# A minibinder against nucleoside diphosphate kinase, one swap at a time

The surface that this minibinder covered on nucleoside diphosphate kinase had a mixed character. On one side, helices presented aromatic and aliphatic side chains. On the other, loops offered polar groups and exposed backbone, with positively charged residues nearby.

The target sequence: MERTFLAIKPDGVQRGLVGEIIRRFETKGFTLVGLKFLQVSKELAEQHYGVHRERPFFPSLVEFITSGPVVAMVWEGDGVIASARKIIGATNPLTAEPGTIRGDFGINIGRNLIHGSDAPETAQKEVSLWFTDAELVNWQPHLTPWLHE

The starting binder, 68 residues long: GLEELEKQYEKIIEKFDEKFEILVKNGKMDPATFLDLFEEFEGKYERMVENGNYSPEELMQVYEDIFN

This is the structural model for those sequences.
């Protein structure tokens, strides 16, 4: 079953949105399989943003993601990568639809709260980078027969 | 054509550099949100090229729509 990586960024954590964000994915019916509250190391940040290493904004990316704690998550379900990005909403919170995380809680173009993997290849890479196999949990909620036909 | 689109792309990259200085370095935008906006622009540019849409004017509109 497909998995995606989500990260509540330092601004989303400071806004007190961790519980509400988790609620939206859980009540949608996706399965939580990894969850960490962490101070991102410089090494992890540099690997996560590594494709942008030569960009002038790279040092700022590393400084930002290490500036405060992050909630990292892995969610599982059919089509979860695309569905999660729909739940998150448009990149600019001011144009994101009501009912999405960014549309409901983002009021500033400069703070968009959360990251979600954009493609299956990216999701696999980000899950493997941020979580060890031991930190991922294989389980099946008792509601699975009621969500799938 | 494609040559004119690529020249417009380079001008828009300069505009992103200006946004970085004005917004990110002044603390008005977090760098990860800046990256998300930049990647959205890059994705739309790539789709324009794939679809044979080489309009420099449309590419500038893509940039402007991202920032509204």
């Amino acid at each position: 079953m497909e998995r995606t990586f989500l990260a509540i960024k330092p601004d989303g954590v400071q806004r007190g949105l961790v519980g509400e964000i988790i609620r939206r994915f859980e009540t949608k019916g996706f399965t939580l399989v990894g969850l960490k509250f962490l101070q991102v190391s410089k090494e992890l940040a540099e690997q996560h943003y590594g494709v942008h290493r030569e960009r002038p904004f790279f040092p700022s990316l590393v400084e930002f993601i290490t500036s405060g704690p992050v909630v990292a998550m892995v969610w599982e379900g059919d089509g979860v990568i695309a569905s999660a990005r729909k739940i998150i909403g448009a990149t600019n919170p001011l144009t994101a639809e009501p009912g999405t995380i960014r549309g409901d809680f983002g009021i500033n173009i400069g703070r968009n709260l959360i990251h979600g993997s954009d493609a299956p290849e990216t999701a696999q890479k980000e899950v493997s980078l941020w979580f060890t196999d031991a930190e991922l949990v294989n389980w099946q909620p008792h509601l699975t027969p009621w969500l799938h036909e | 054509g494609l040559e004119e689109l690529e020249k417009q792309y380079e001008k828009i990259i300069e505009k992103f550099d200006e946004k970085f200085e004005i917004l990110v370095k002044n603390g008005k935008m977090d760098p990860a949100t800046f990256l998300d906006l930049f990647e959205e622009f890059e994705g739309k540019y790539e789709r324009m090229v794939e679809n044979g849409n080489y309009s420099p004017e449309e590419l500038m509109q893509v940039y402007e729509d991202i920032f509204n």

The binder laid its second helix across this surface, from the hydrophobic patch around the target's F57, L61 and F64 to the loops carrying T91 and N112. Its first helix and the loop between the two helices added further contacts.

All structures and binding outcomes here were computer predictions, and none was measured. Each mutant carried one swap in the binder and was compared with the baseline, meaning the best design up to that point.

## The second helix and the loop leading into it

The first mutant, E40K, reversed the charge of a second-helix glutamate that hydrogen-bonded to the target's T91. The predicted effect was negative. Lysine only grazed T91, and because its side chain cannot accept a hydrogen bond as a carboxylate can, the lost bond was the likely cost.

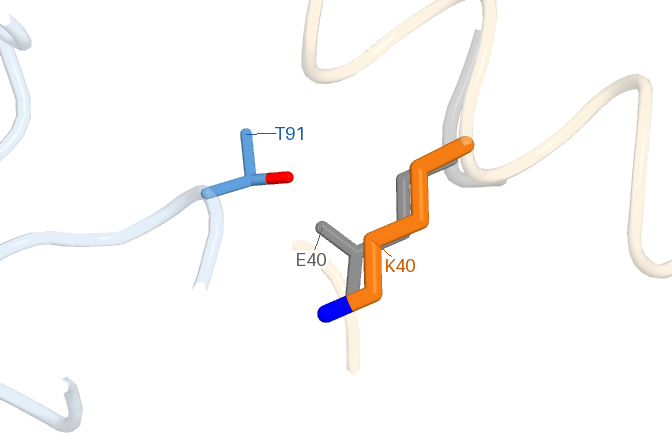
E40K beside the target's T91, with the old side chain in gray, the new one in orange and the target in blue. Dashes in these pictures mark polar contacts in a single prediction; the description keeps to bonds found in a majority of the models.

L35Q put a polar amide in place of a second-helix leucine nestled among the target's Y49, H52, F57 and L61. The modelled interaction got much weaker. Glutamine kept those neighbors and even hydrogen-bonded to H52, while the binder's D30 lost its salt bridge to the target's K9. The new bond probably could not repay the cost of stripping water from an amide in such a greasy setting.

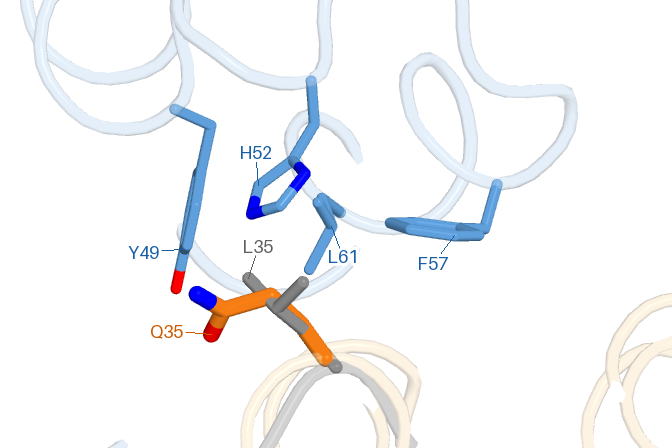
L35Q among the target's Y49, H52, F57 and L61.

In the binder's loop, K28R exchanged one positive side chain for another where lysine had only brushed the target's N108 and G110. The predicted effect was neutral, and the swap was not kept. Arginine skimmed the same residues and R111, apparently too peripheral to matter.

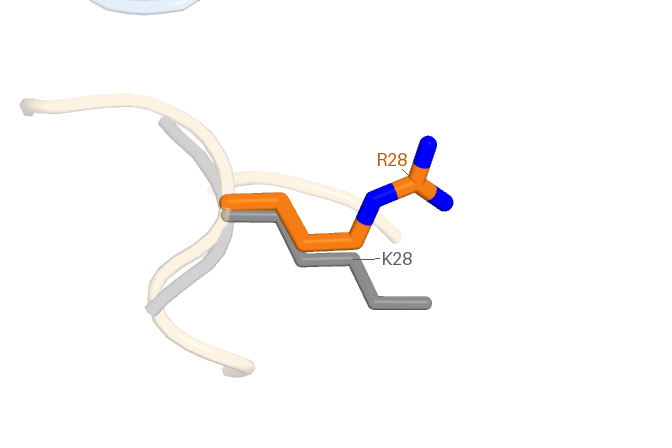
K28R, with no target residue close enough to be drawn.

Next door, M29Y replaced a methionine that rested on the target's I109 and G110. The calculation disfavored it. Tyrosine lay against the same residues, and the binder's K28 gained a backbone hydrogen bond to the target's R111, but the binder's D30 lost its salt bridge to that arginine. The stiffer, bulkier ring may have nudged the loop out of its preferred arrangement.

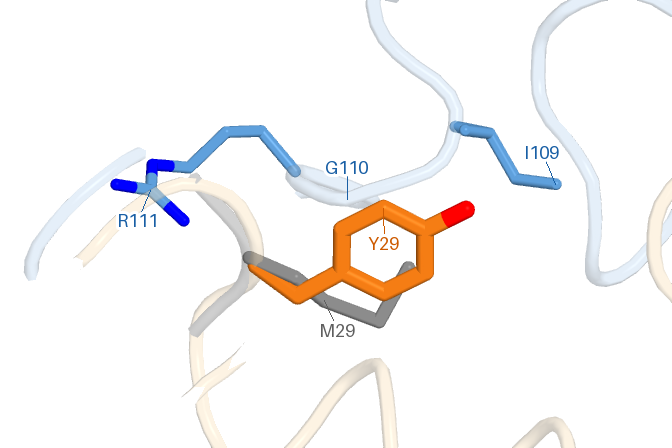
M29Y with the target's I109, G110 and R111.

A32L enlarged a second-helix alanine that sat against the target's K9 and F64. Predicted affinity was essentially unchanged, so alanine stayed. Leucine reached further, adding the target's Y49, L61 and I65, while the salt bridge from the binder's D30 to K9 disappeared. The extra packing and the lost charge pair may have cancelled out.

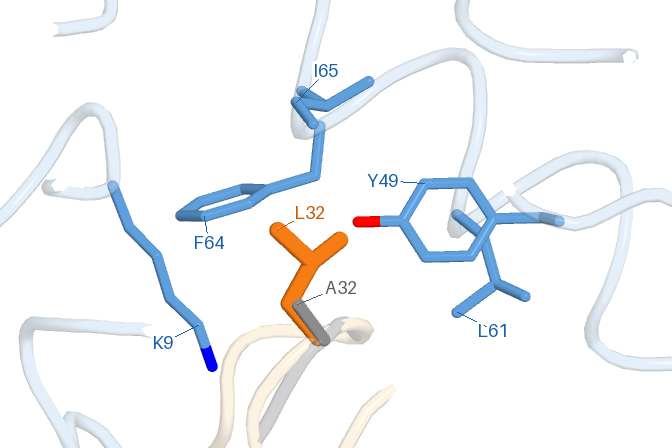
A32L surrounded by the target's K9, Y49, L61, F64 and I65.

A turn along the helix, D36E lengthened an aspartate that formed salt bridges with the target's K9 and R102 and a hydrogen bond with N112. This swap was expected to reduce affinity. Glutamate held on to R102 and N112 and picked up packing and a hydrogen bond with T91, but it let go of K9. The binder's D30 also lost its bridge to the target's R111. Since the charge was the same, the placement of the carboxylate seemed to be what mattered.

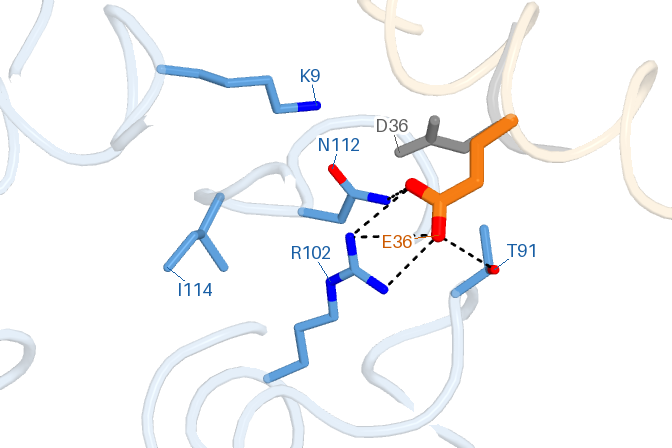
D36E with the target's K9, T91, R102, N112 and I114.

E40N returned to the glutamate bonded to the target's T91, substituting a shorter, neutral side chain. The modelled interaction weakened. Asparagine can form hydrogen bonds, but here it hardly reached T91, which suggested that a positive charge was not the only way to upset this position.

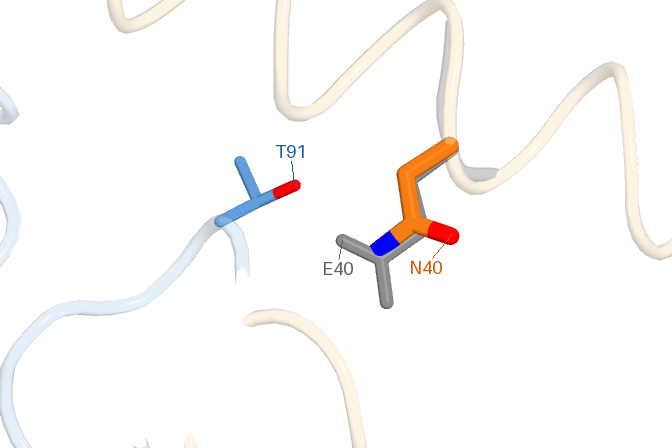
E40N next to the target's T91.

## Around the target's F57 and out to T91

On the binder's first helix, F20M replaced a phenylalanine that leaned on the target's F57 and S60. The predicted effect was strongly negative. Methionine retained F57 but not S60. Elsewhere, the binder's P31 came off the target's F64 and its D30 lost the bridge to R111, although its F34 gained contact with I109. A flexible chain probably braced the interface less well than a broad, flat ring.

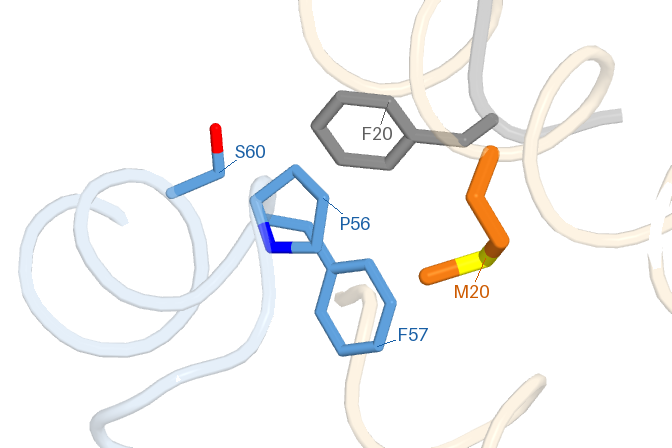
F20M facing the target's P56, F57 and S60.

P31F introduced a large aromatic group at the start of the second helix, where proline fitted against the target's S60, L61 and F64. It was heavily disfavored by the calculation. Phenylalanine touched the same residues, but the binder shifted. Its first helix gained contacts with the target's R55 and P56, while its M29 left I109 and G110 and its D30 parted from K9. The ring seemed too large to fit without displacing the binder's loop.

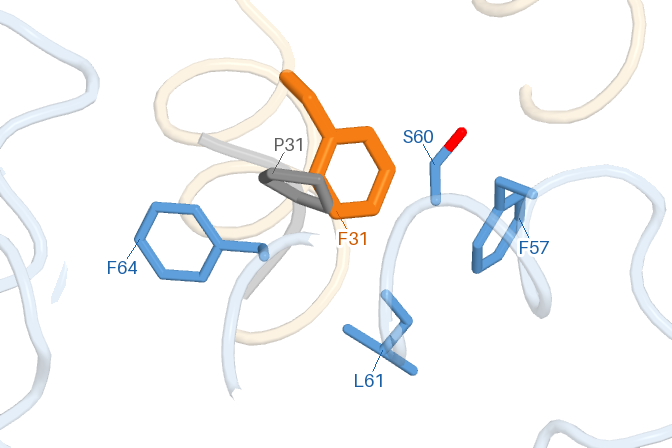
P31F with the target's F57, S60, L61 and F64.

F20L placed leucine at the first-helix position where phenylalanine met the target's F57 and S60. Predicted affinity fell sharply. No reliable bound arrangement emerged, so there were no new contacts to interpret, though the result fitted a need for the aromatic ring.

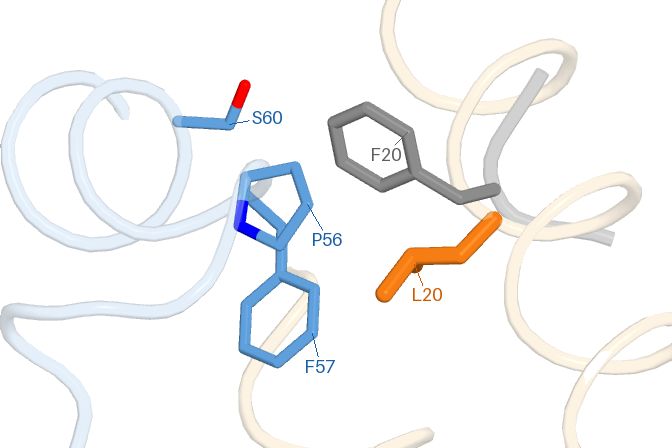
F20L alongside the target's P56, F57 and S60.

F34M removed another ring lying against the target's F57, this time from the second helix. The modelled interaction got weaker. Methionine found no lasting contact, and along the same helix F38 lost its hold on the target's R55 and F57, and E39 its packing against H52. New first-helix contacts, from F16 to the target's F57 and from D17 to R55, did not compensate. The binder's F34 probably helped seat the rest of its helix.

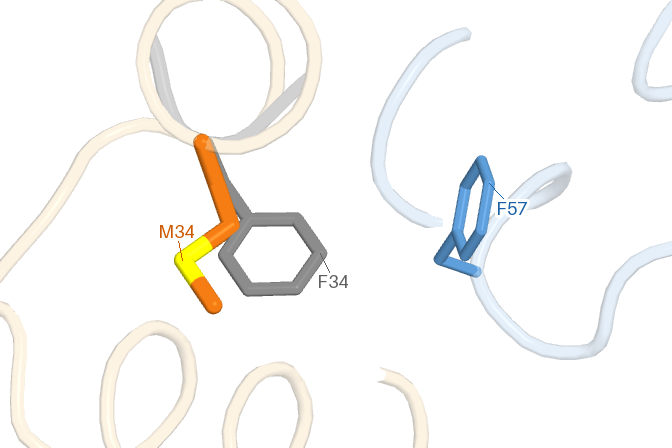
F34M near the target's F57.

With F20I, branched isoleucine took the place of the ring that touched the target's F57 and S60. The calculation strongly disfavored this mutant. Isoleucine reached only F57, and the binder moved, bringing its V24 against S60 but losing links from its loop to the target's I109 and R111. Methionine, leucine and isoleucine together suggested that position 20 needed the size and shape of a ring as well as hydrophobicity.

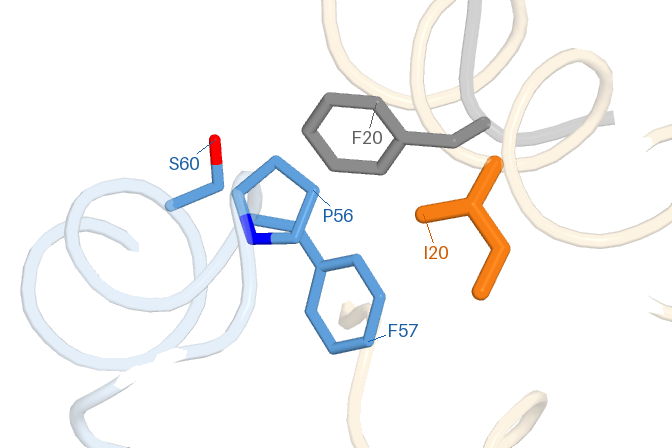
F20I with the target's P56, F57 and S60.

Across the interface, E40Y put tyrosine in place of the glutamate that hydrogen-bonded to the target's T91. The swap was expected to reduce affinity. Tyrosine made no consistent contact with the target. Like lysine and asparagine, it gave up the T91 bond, the simplest explanation for all three results.

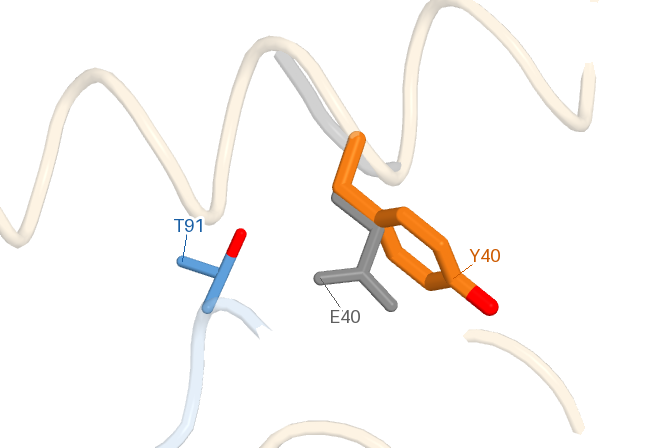
E40Y and the target's T91.

D17Y changed a first-helix aspartate that made only glancing contact with the target's P56. The predicted effect was positive, and this mutant became the baseline. Tyrosine lay against the target's P56 and F57 and hydrogen-bonded to R55. A ring tipped with a hydroxyl plausibly suited this border between hydrophobic and polar surface, and the aspartate had offered little to lose.

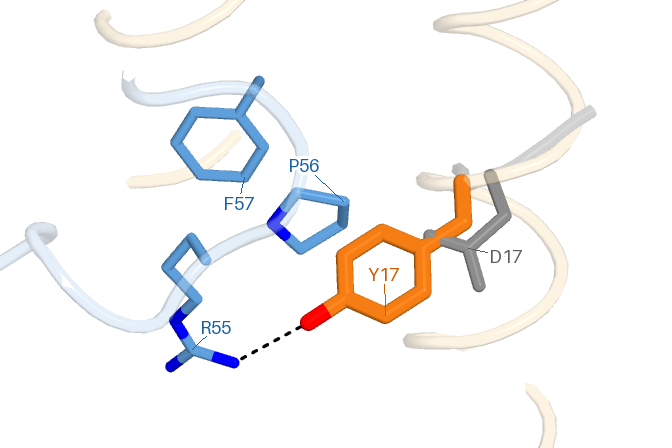
D17Y beside the target's R55, P56 and F57.

## The target's polar loops and the start of the second helix

With Y17 in place, L37F enlarged a second-helix leucine that contacted the target's T91 and I109. The modelled interaction got stronger, and the baseline now carried both D17Y and L37F. Phenylalanine kept the old contacts and extended to the target's N92, which also gained a backbone hydrogen bond with F67 in the binder's third helix. Fuller coverage of this loop apparently outweighed the loss of the salt bridge between the binder's D36 and the target's K9.

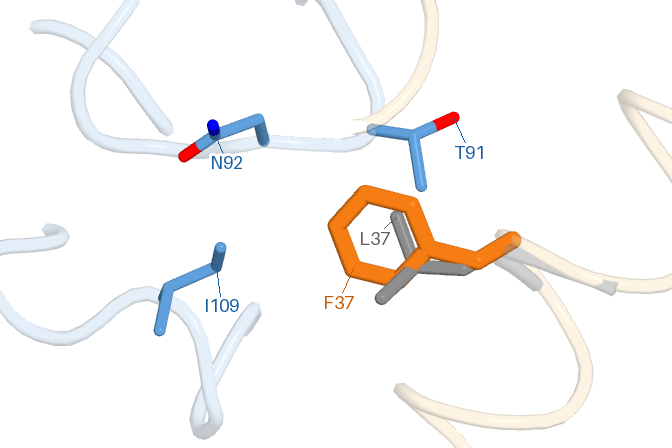
L37F with the target's T91, N92 and I109.

P31Q put a flexible, polar residue where proline had fitted against the target's S60, L61 and F64. It was expected to reduce affinity greatly. Glutamine touched F57, S60 and L61 but not F64, and the binder's F20 lost contact with the target's P56 and S60. Taken with P31F, this pointed to a need for proline's compact, rigid ring, which also suits the first turn of a helix.

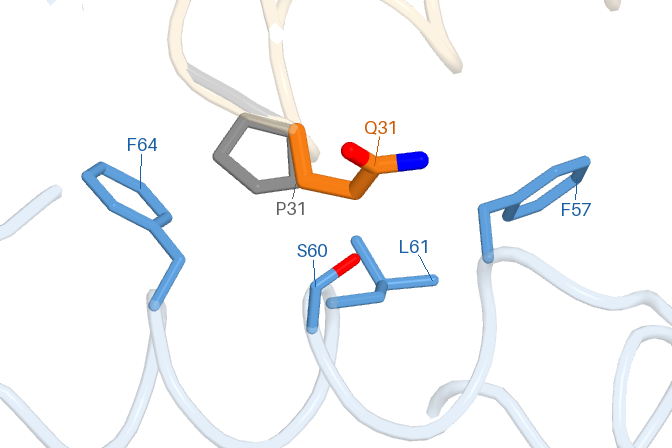
P31Q among the target's F57, S60, L61 and F64.

D30N neutralized a loop aspartate that bridged to the target's K9 and R111, touched F64 and shared a backbone hydrogen bond with G110, but also sat near the negatively charged D11. The calculation was indifferent, and the baseline kept its aspartate. Asparagine gave up the salt bridges and added hydrogen bonds to D11 and the G110 backbone, while the binder's D36 regained K9. Relief from repulsion and the new bonds may have balanced the lost attraction.

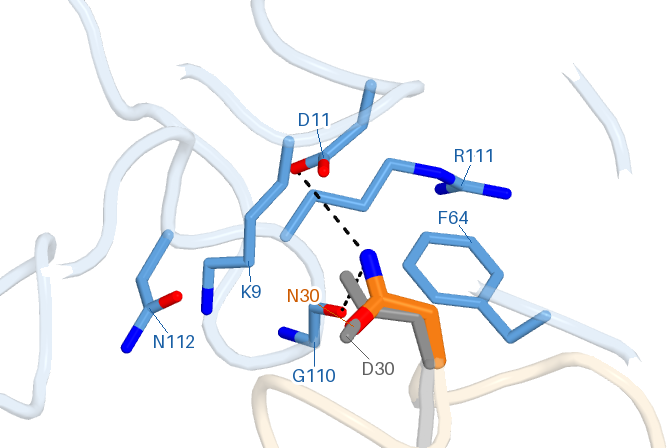
D30N with the target's K9, D11, F64, G110, R111 and N112.

F37I replaced the recently acquired ring, which spanned the target's T91, N92 and I109. The predicted effect was negative. Isoleucine held only I109, and the bond from the binder's F67 to N92 vanished. Neither isoleucine nor the original leucine extended to N92, so reach was the likely advantage of phenylalanine.

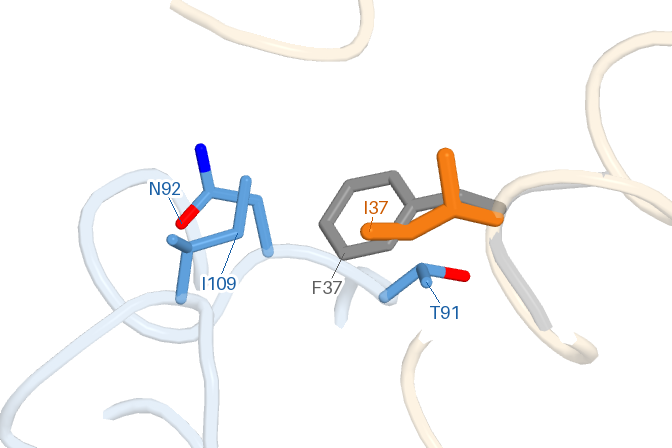
F37I facing the target's T91, N92 and I109.

T33L exchanged a second-helix threonine that lay against the target's G110 and N112 and hydrogen-bonded to K9 and to both the side chain and backbone of N112. The modelled interaction became far weaker. Leucine touched the target's T91, G110, R111 and N112 but made none of those bonds, and even the binder's distant Y17 lost its bond to the target's R55. A larger side chain with no hydroxyl probably crowded the site and left polar groups without partners.

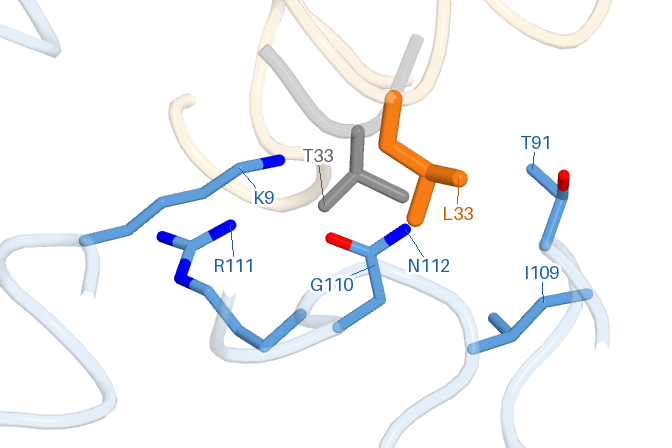
T33L amid the target's K9, T91, I109, G110, R111 and N112.

## The whole interface

The best design combined D17Y and L37F. Its modelled interaction was much stronger than that of the starting binder, and its interface was predicted with confidence.

The final sequence: GLEELEKQYEKIIEKFYEKFEILVKNGKMDPATFLDFFEEFEGKYERMVENGNYSPEELMQVYEDIFN

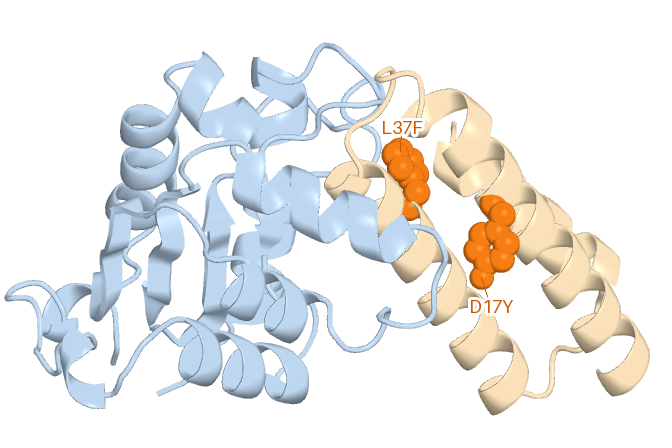
The whole final complex, with the target in pale blue, the binder in pale orange and the side chains from D17Y and L37F as orange spheres.

The predictions favored a binder that surrounded the target's F57 with rings and hydrophobic side chains: phenylalanine at 20 and 34, leucine at 35, and a tyrosine at 17 that also bonded to the target's R55. Proline was preferred at 31. Toward the target's polar loops, they favored a small hydrogen-bonding threonine at 33, a short aspartate at 36, a phenylalanine at 37 broad enough to reach N92, and a glutamate at 40 to bond with T91. Methionine did better than tyrosine at 29, while binder positions 28, 30 and 32 each tolerated the one alternative tried.

The calculation argued most strongly against trading the ring at 20 for an aliphatic chain, replacing the proline at 31 with something larger, burying a polar group at 35, or putting a hydrophobic side chain at 33. Its gains came where an aromatic ring extended the binder's reach over neighboring surface while keeping the contacts that the position already had.